# Changing a nanobody against acyl carrier protein

The target was a bacterial acyl carrier protein.

Target sequence: MISDRELEKKILNVLEEEFELDPEDLKPEANLYEDLGLDSLDAVDMVVALEKAFGMKFTNQEALREVRTIADLFKLLKEIRDANIDAVSKNSSS

Starting nanobody, numbered sequentially along the chain, as is the target: EVQLVESGGGLVQAGGSLRLSCVASGITFDDHMSAWYRQPPGNERDWVATILDTRINYADSVKGRFTVSRDNAKNTLYLQMNSLEPEDTATYYCWDSSKDIWGQGTLVTVSS

Every structure and outcome here is a computed prediction, not a laboratory measurement.

## Trial 1: Thr50→Gln

The predicted consequence of Thr50→Gln was much stronger binding. In the binder's CDR2 loop, threonine had rested against target Pro28, whereas glutamine hydrogen-bonded to the backbone of target Leu26. Its longer reach probably made that bond possible. Nearby, binder Leu52 gained contact with target Leu12, and binder Asp53 settled against target Lys9 while losing its salt bridge to target Arg5. This variant became the template, the design on which further changes were made.

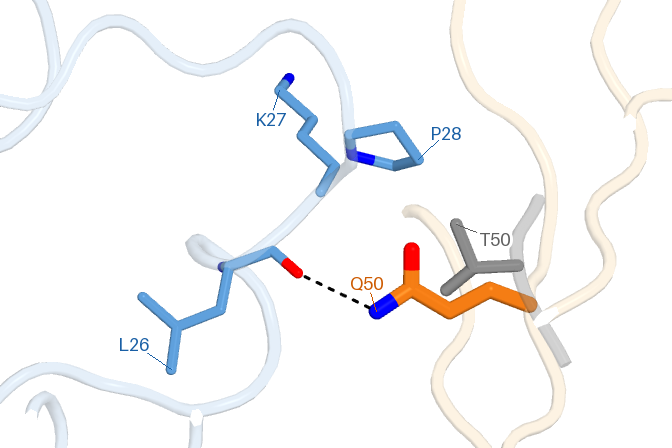
Thr50→Gln, with the old side chain in gray, the new one in orange, and target Leu26, Lys27 and Pro28 in blue. These views use one predicted model apiece and draw its polar contacts as dashes; the text goes by what most predictions agree on, which may be fewer bonds.

## Trial 2: Leu52→Ile

Swapping in Leu52→Ile left the nanobody a much weaker predicted binder. The CDR2 leucine had lain against target Arg5, Glu8, Lys9 and Leu12, and isoleucine kept all but Arg5. Branching closer to the backbone may have suited this helix surface poorly, although the contacts hardly explained so large a drop. Leucine stayed.

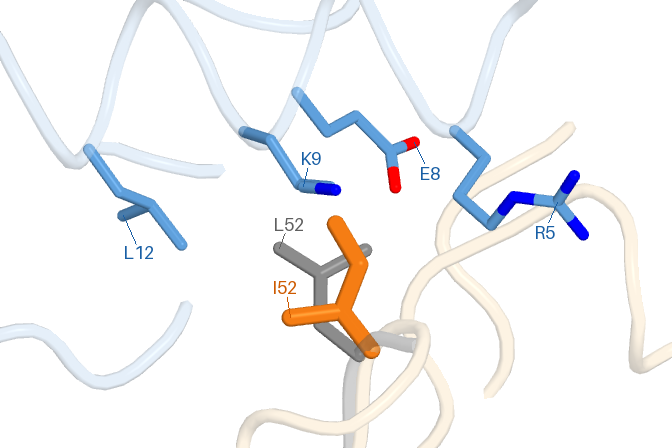
Leu52→Ile beside target Arg5, Glu8, Lys9 and Leu12.

## Trial 3: Asp31→Tyr

When Asp31→Tyr was applied in CDR1, modelled binding went down. Aspartate had leaned on target Arg5, while tyrosine formed a backbone-to-backbone hydrogen bond with it. Binder Asp30 and His32 gained polar contacts, but Leu52 lost some packing and Ser97 lost its backbone hydrogen bond to target Lys78. Removing a negative charge beside the arginine may also have hurt. The template was unchanged.

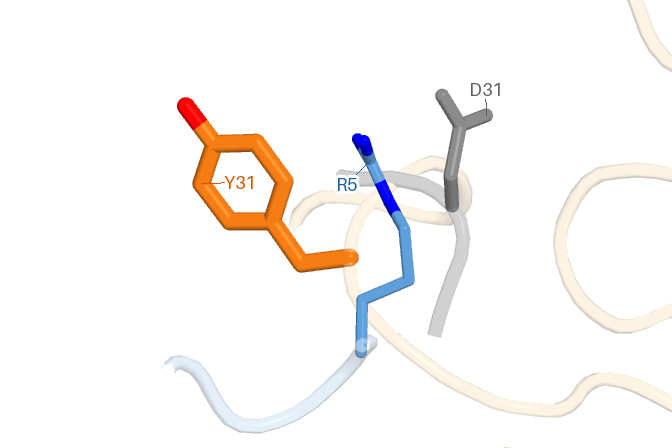
Asp31→Tyr next to target Arg5.

## Trial 4: Ser97→Gly

The computed result of Ser97→Gly was greatly weakened binding. This CDR3 serine had hydrogen-bonded to target Glu8 and, through its backbone, to target Lys78. Glycine merely grazed Lys78. It has no hydroxyl to offer the glutamate and also makes a loop more flexible, either of which could have contributed. Serine was retained.

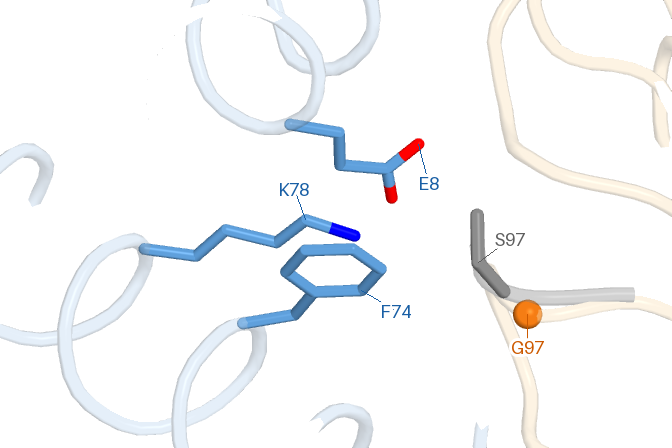
Ser97→Gly with target Glu8, Phe74 and Lys78.

## Trial 5: Ser97→Arg

Introducing Ser97→Arg made the nanobody a far weaker binder in the prediction. Arginine could in principle pair with target Glu8, the serine's partner, but the variant had no reliable placement on the target, so its contacts could not be read. The long side chain may have lacked room. The change was dropped.

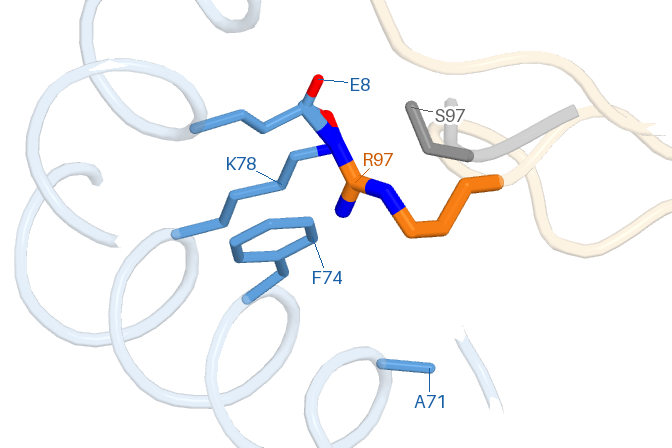
Ser97→Arg among target Glu8, Ala71, Phe74 and Lys78.

## Trial 6: Asp30→Glu + Asp31→Glu + Asn57→Trp + Ser98→Tyr

With Asp30→Glu + Asp31→Glu + Asn57→Trp + Ser98→Tyr applied, predicted binding went up. In CDR1, Asp30 had only brushed target Arg5 and Asp31 had rested on it. Both glutamates, longer by a carbon, formed salt bridges with it, and binder His32 gained a hydrogen bond to target Asp4.

In CDR2, Asn57 had touched target Pro23. Tryptophan hydrogen-bonded to that proline's backbone and covered the hydrophobic target Leu12. CDR3 position 98 remained marginal, near target Lys78. Binder Leu52 lost contact with target Arg5 and Leu12, and binder Arg55 lost a hydrogen bond to target Asn13. No single change could be credited, and all four entered the template.

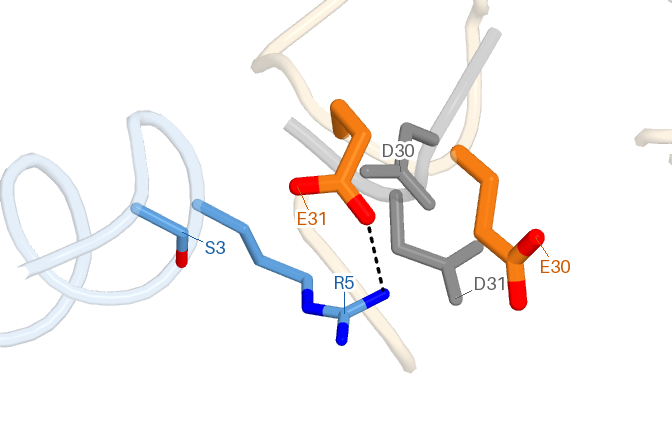
Asp30→Glu and Asp31→Glu near target Ser3 and Arg5.

## Trial 7: Glu30→Arg + Leu52→Gly + Ser97→Asn + Tyr98→Asn

The modelled consequence of Glu30→Arg + Leu52→Gly + Ser97→Asn + Tyr98→Asn was sharply weakened binding. The replaced residues had supplied a salt bridge to target Arg5, packing against target Glu8 and Lys9, and a hydrogen bond to that same glutamate. No trustworthy arrangement of the complex emerged, so this trial alone could not apportion the damage. None of the changes was kept.

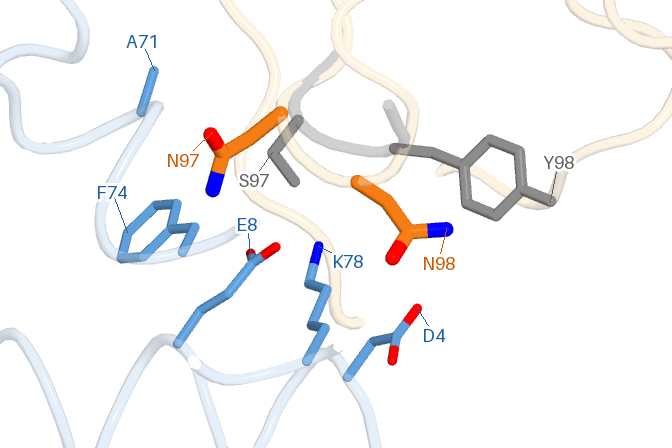
Ser97→Asn and Tyr98→Asn laid onto the template's pose, near target Asp4, Glu8, Phe74 and Lys78.

## Trial 8: Asp53→Lys

Swapping in Asp53→Lys produced a much weaker predicted binder. The CDR2 aspartate had sat against target Arg5 and Lys9, forming a salt bridge with the lysine. The variant could not be positioned with confidence, but repulsion between a new positive charge and those basic residues was a plausible cause. The template kept aspartate.

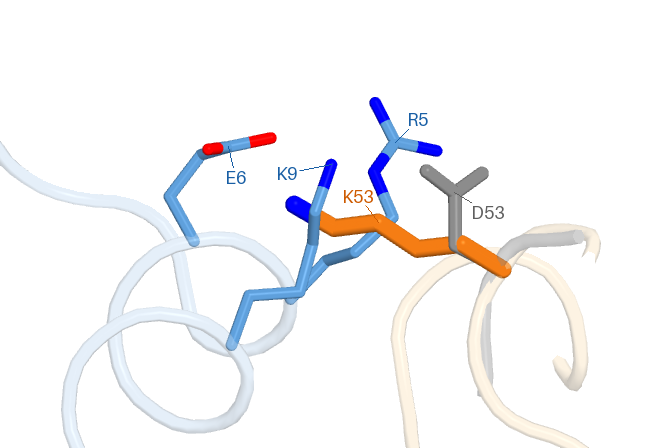
Asp53→Lys laid onto the template's pose, with target Arg5, Glu6 and Lys9.

## Trial 9: Asp53→Gln

When Asp53→Gln was applied, computed binding fell. Glutamine still touched target Arg5, but the salt bridge to target Lys9 became a hydrogen bond, and binder Asp100 lost its packing against target Lys75. A neutral residue thus cost less than a positive one had, suggesting that the negative charge itself mattered. Aspartate again stayed.

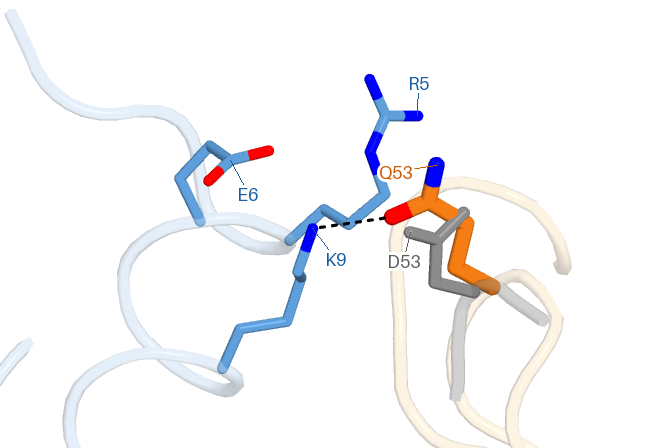
Asp53→Gln facing target Arg5, Glu6 and Lys9.

## Trial 10: Glu31→Tyr

The predicted effect of Glu31→Tyr was weakened binding. Tyrosine preserved the backbone hydrogen bond and the packing with target Arg5, but could not form the salt bridge. With no other contacts altered, this pointed more cleanly than trial 3 to the value of an acid at binder position 31. Glutamate remained.

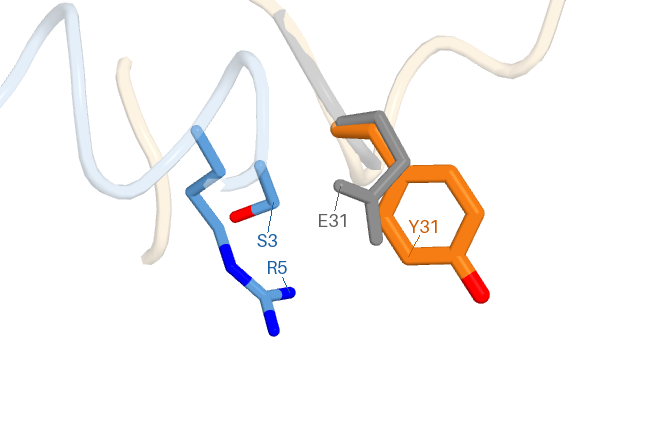
Glu31→Tyr alongside target Ser3 and Arg5.

## Trial 11: Ser97→Asn

Introducing Ser97→Asn alone left a far weaker modelled binder. In this template, serine hydrogen-bonded to target Glu8 and lay against target Phe74, while the variant yielded no dependable binding geometry. Asparagine can also donate hydrogen bonds, so polarity alone seemed insufficient, and size or shape probably mattered too. This change, which could by itself account for trial 7, was discarded.

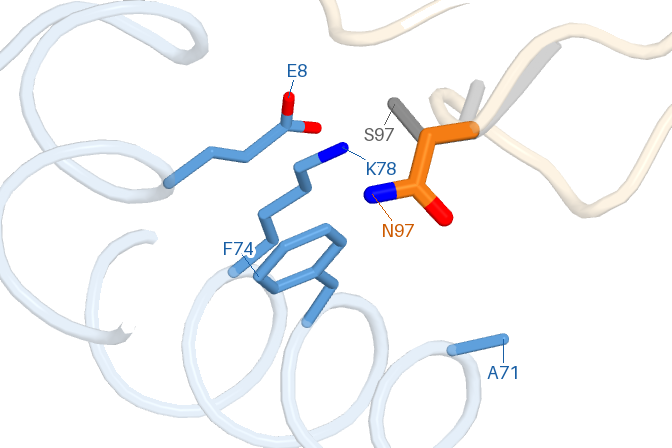
Ser97→Asn laid onto the template's pose, among target Glu8, Ala71, Phe74 and Lys78.

## Trial 12: Asp100→Pro

Once Asp100→Pro was applied in CDR3, predicted binding rose. Aspartate had touched target Lys75 but also sat near the like-charged target Asp72. Proline made no consistent contact with the target, while binder Ser97 regained its backbone hydrogen bond to target Lys78. Relief of repulsion, a stiffer loop, or both may have outweighed the lost contact. Pro100 joined the template.

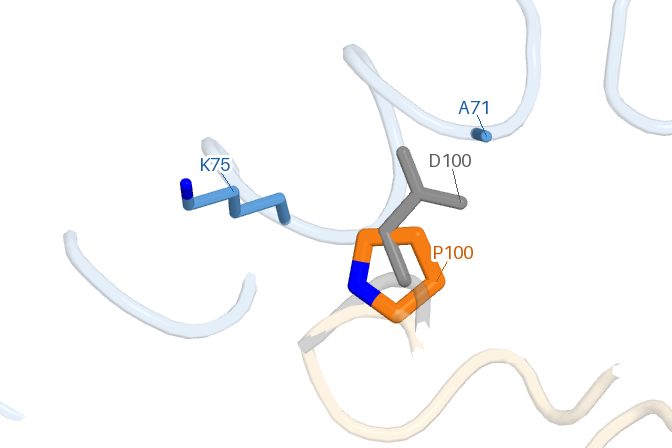
Asp100→Pro near target Ala71 and Lys75.

## Trial 13: Glu31→His + Leu52→Tyr + Trp95→Leu + Tyr98→Ser

The computed consequence of Glu31→His + Leu52→Tyr + Trp95→Leu + Tyr98→Ser was a large loss of binding. The set removed an acid paired with target Arg5, enlarged the residue against target Glu8 and Lys9, and shrank the CDR3 residues by target Pro28 and Lys78. The resulting complex was too uncertain to show which change mattered most. The template stood.

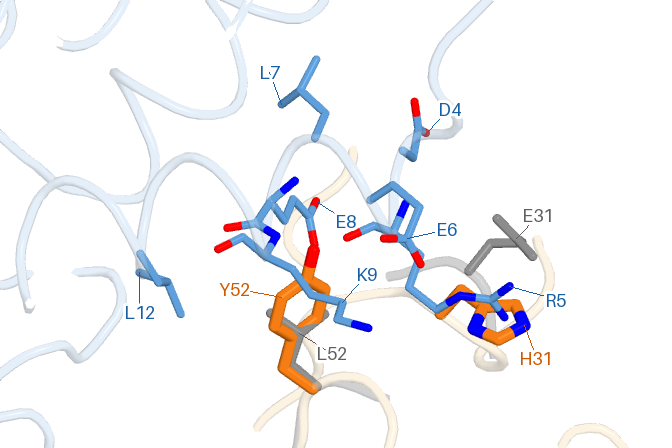
Leu52→Tyr and Glu31→His laid onto the template's pose, with target residues including Arg5, Glu8, Lys9 and Leu12.

## Trial 14: Ser97→Ile

Swapping in Ser97→Ile gave a much weaker predicted binder. Isoleucine nestled against target Ala71 and Phe74, but the hydrogen bonds to target Glu8 and Lys78 disappeared, and binder Tyr37 lost contact with target Pro28. Hydrophobic packing apparently could not compensate for the missing polar interactions. Serine was kept.

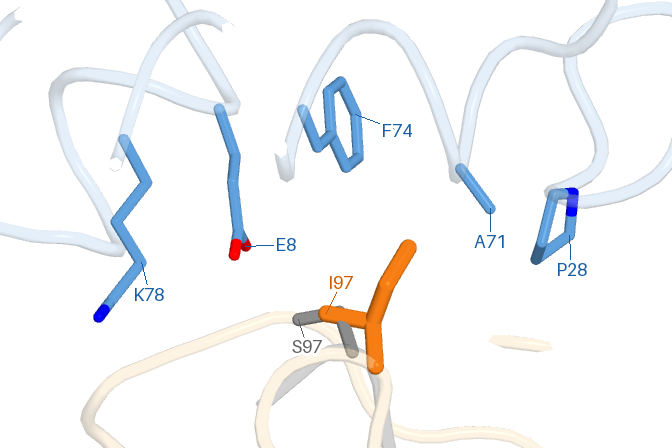
Ser97→Ile with target Glu8, Pro28, Ala71, Phe74 and Lys78.

## Trial 15: Leu52→Ile

When Leu52→Ile was applied to the newer template, modelled binding declined, though less steeply than in trial 2. Isoleucine kept leucine's contacts with target Glu8 and Lys9 and, along with binder Met33, reached target Leu12. Binder Trp57 exchanged Leu12 for packing on target Pro23 and Glu24. These shifts did not clearly explain the loss, and the isoleucine's shape remained a possible cause in both templates. The change was not adopted.

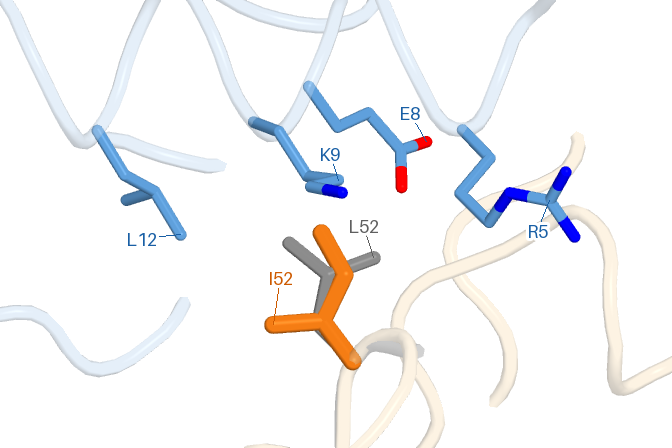
Leu52→Ile shown with target Arg5, Glu8, Lys9 and Leu12.

## Trial 16: Glu30→Leu + Asp53→Ser + Trp57→Ile + Tyr98→Leu

The predicted result of Glu30→Leu + Asp53→Ser + Trp57→Ile + Tyr98→Leu was greatly weakened binding. Binder Leu30 traded the salt bridge with target Arg5 for packing and a backbone hydrogen bond, and Ser53 lost the bridge to target Lys9. Binder Ile57 touched target Pro23 and Glu24 but lacked tryptophan's hydrogen bond and its contact with target Leu12. Position 98 stayed peripheral. Given trial 9, losing Asp53 probably contributed, though its share was not isolated. The set was rejected.

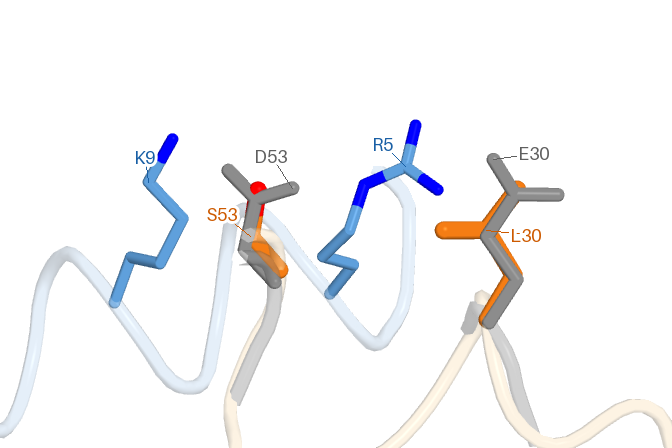
Asp53→Ser and Glu30→Leu beside target Arg5 and Lys9.

## Trial 17: Glu30→Arg

Introducing Glu30→Arg left the nanobody about as good a binder in the prediction. A salt bridge with target Arg5 gave way to neighboring positive charges, so the contacts did not explain this tolerance. Perhaps that bridge contributed little. With no clear gain, the template kept glutamate.

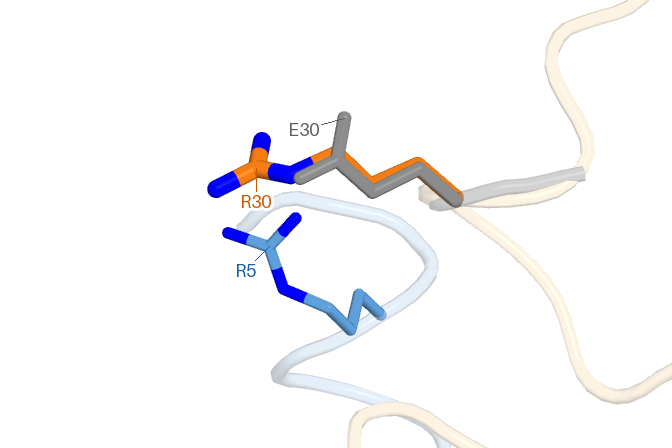
Glu30→Arg next to target Arg5.

## The resulting design

The best design was the template from trial 12, carrying Asp30→Glu + Asp31→Glu + Thr50→Gln + Asn57→Trp + Ser98→Tyr + Asp100→Pro. It was predicted to bind far better than the starting nanobody, and its interface was modelled with confidence.

Final sequence: EVQLVESGGGLVQAGGSLRLSCVASGITFEEHMSAWYRQPPGNERDWVAQILDTRIWYADSVKGRFTVSRDNAKNTLYLQMNSLEPEDTATYYCWDSYKPIWGQGTLVTVSS

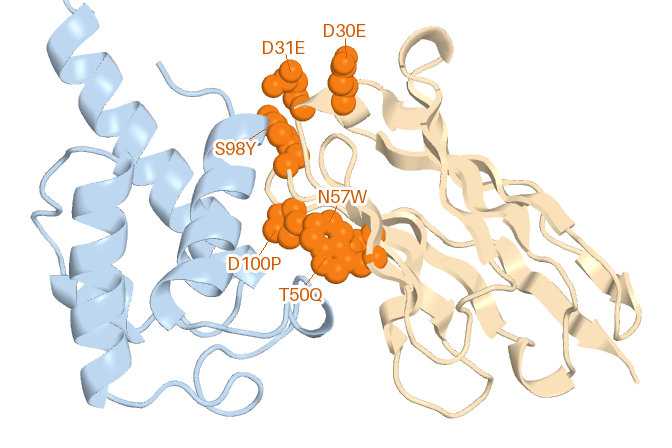
The whole final complex, with the target in pale blue, the binder in pale orange, and side chains that differ from the start as orange spheres.

## What this target wants from a binder

The predictions favored acids at binder positions 31 and 53, facing target Arg5 and Lys9, and glutamine at 50, reaching the backbone of target Leu26. They preferred leucine at 52 against the target helix, and a small hydroxyl-bearing serine at 97 beside target Glu8. Proline was favored over aspartate at 100, near target Asp72.

Binder Trp57 appeared to suit target Leu12 and Pro23, although it was never tested alone. Position 30 tolerated a charge reversal, and 98 hardly engaged the target. Among unchanged binder residues, Met33, Tyr37 and Trp95 gathered around target Pro28, while Arg55 and Lys63 paired with target Glu16 and Glu24, though their individual importance was not established.

The predictions argued against tyrosine at binder position 31, isoleucine at 52, a neutral or positive residue at 53, and every replacement tried for Ser97, whether smaller, charged, polar or hydrophobic.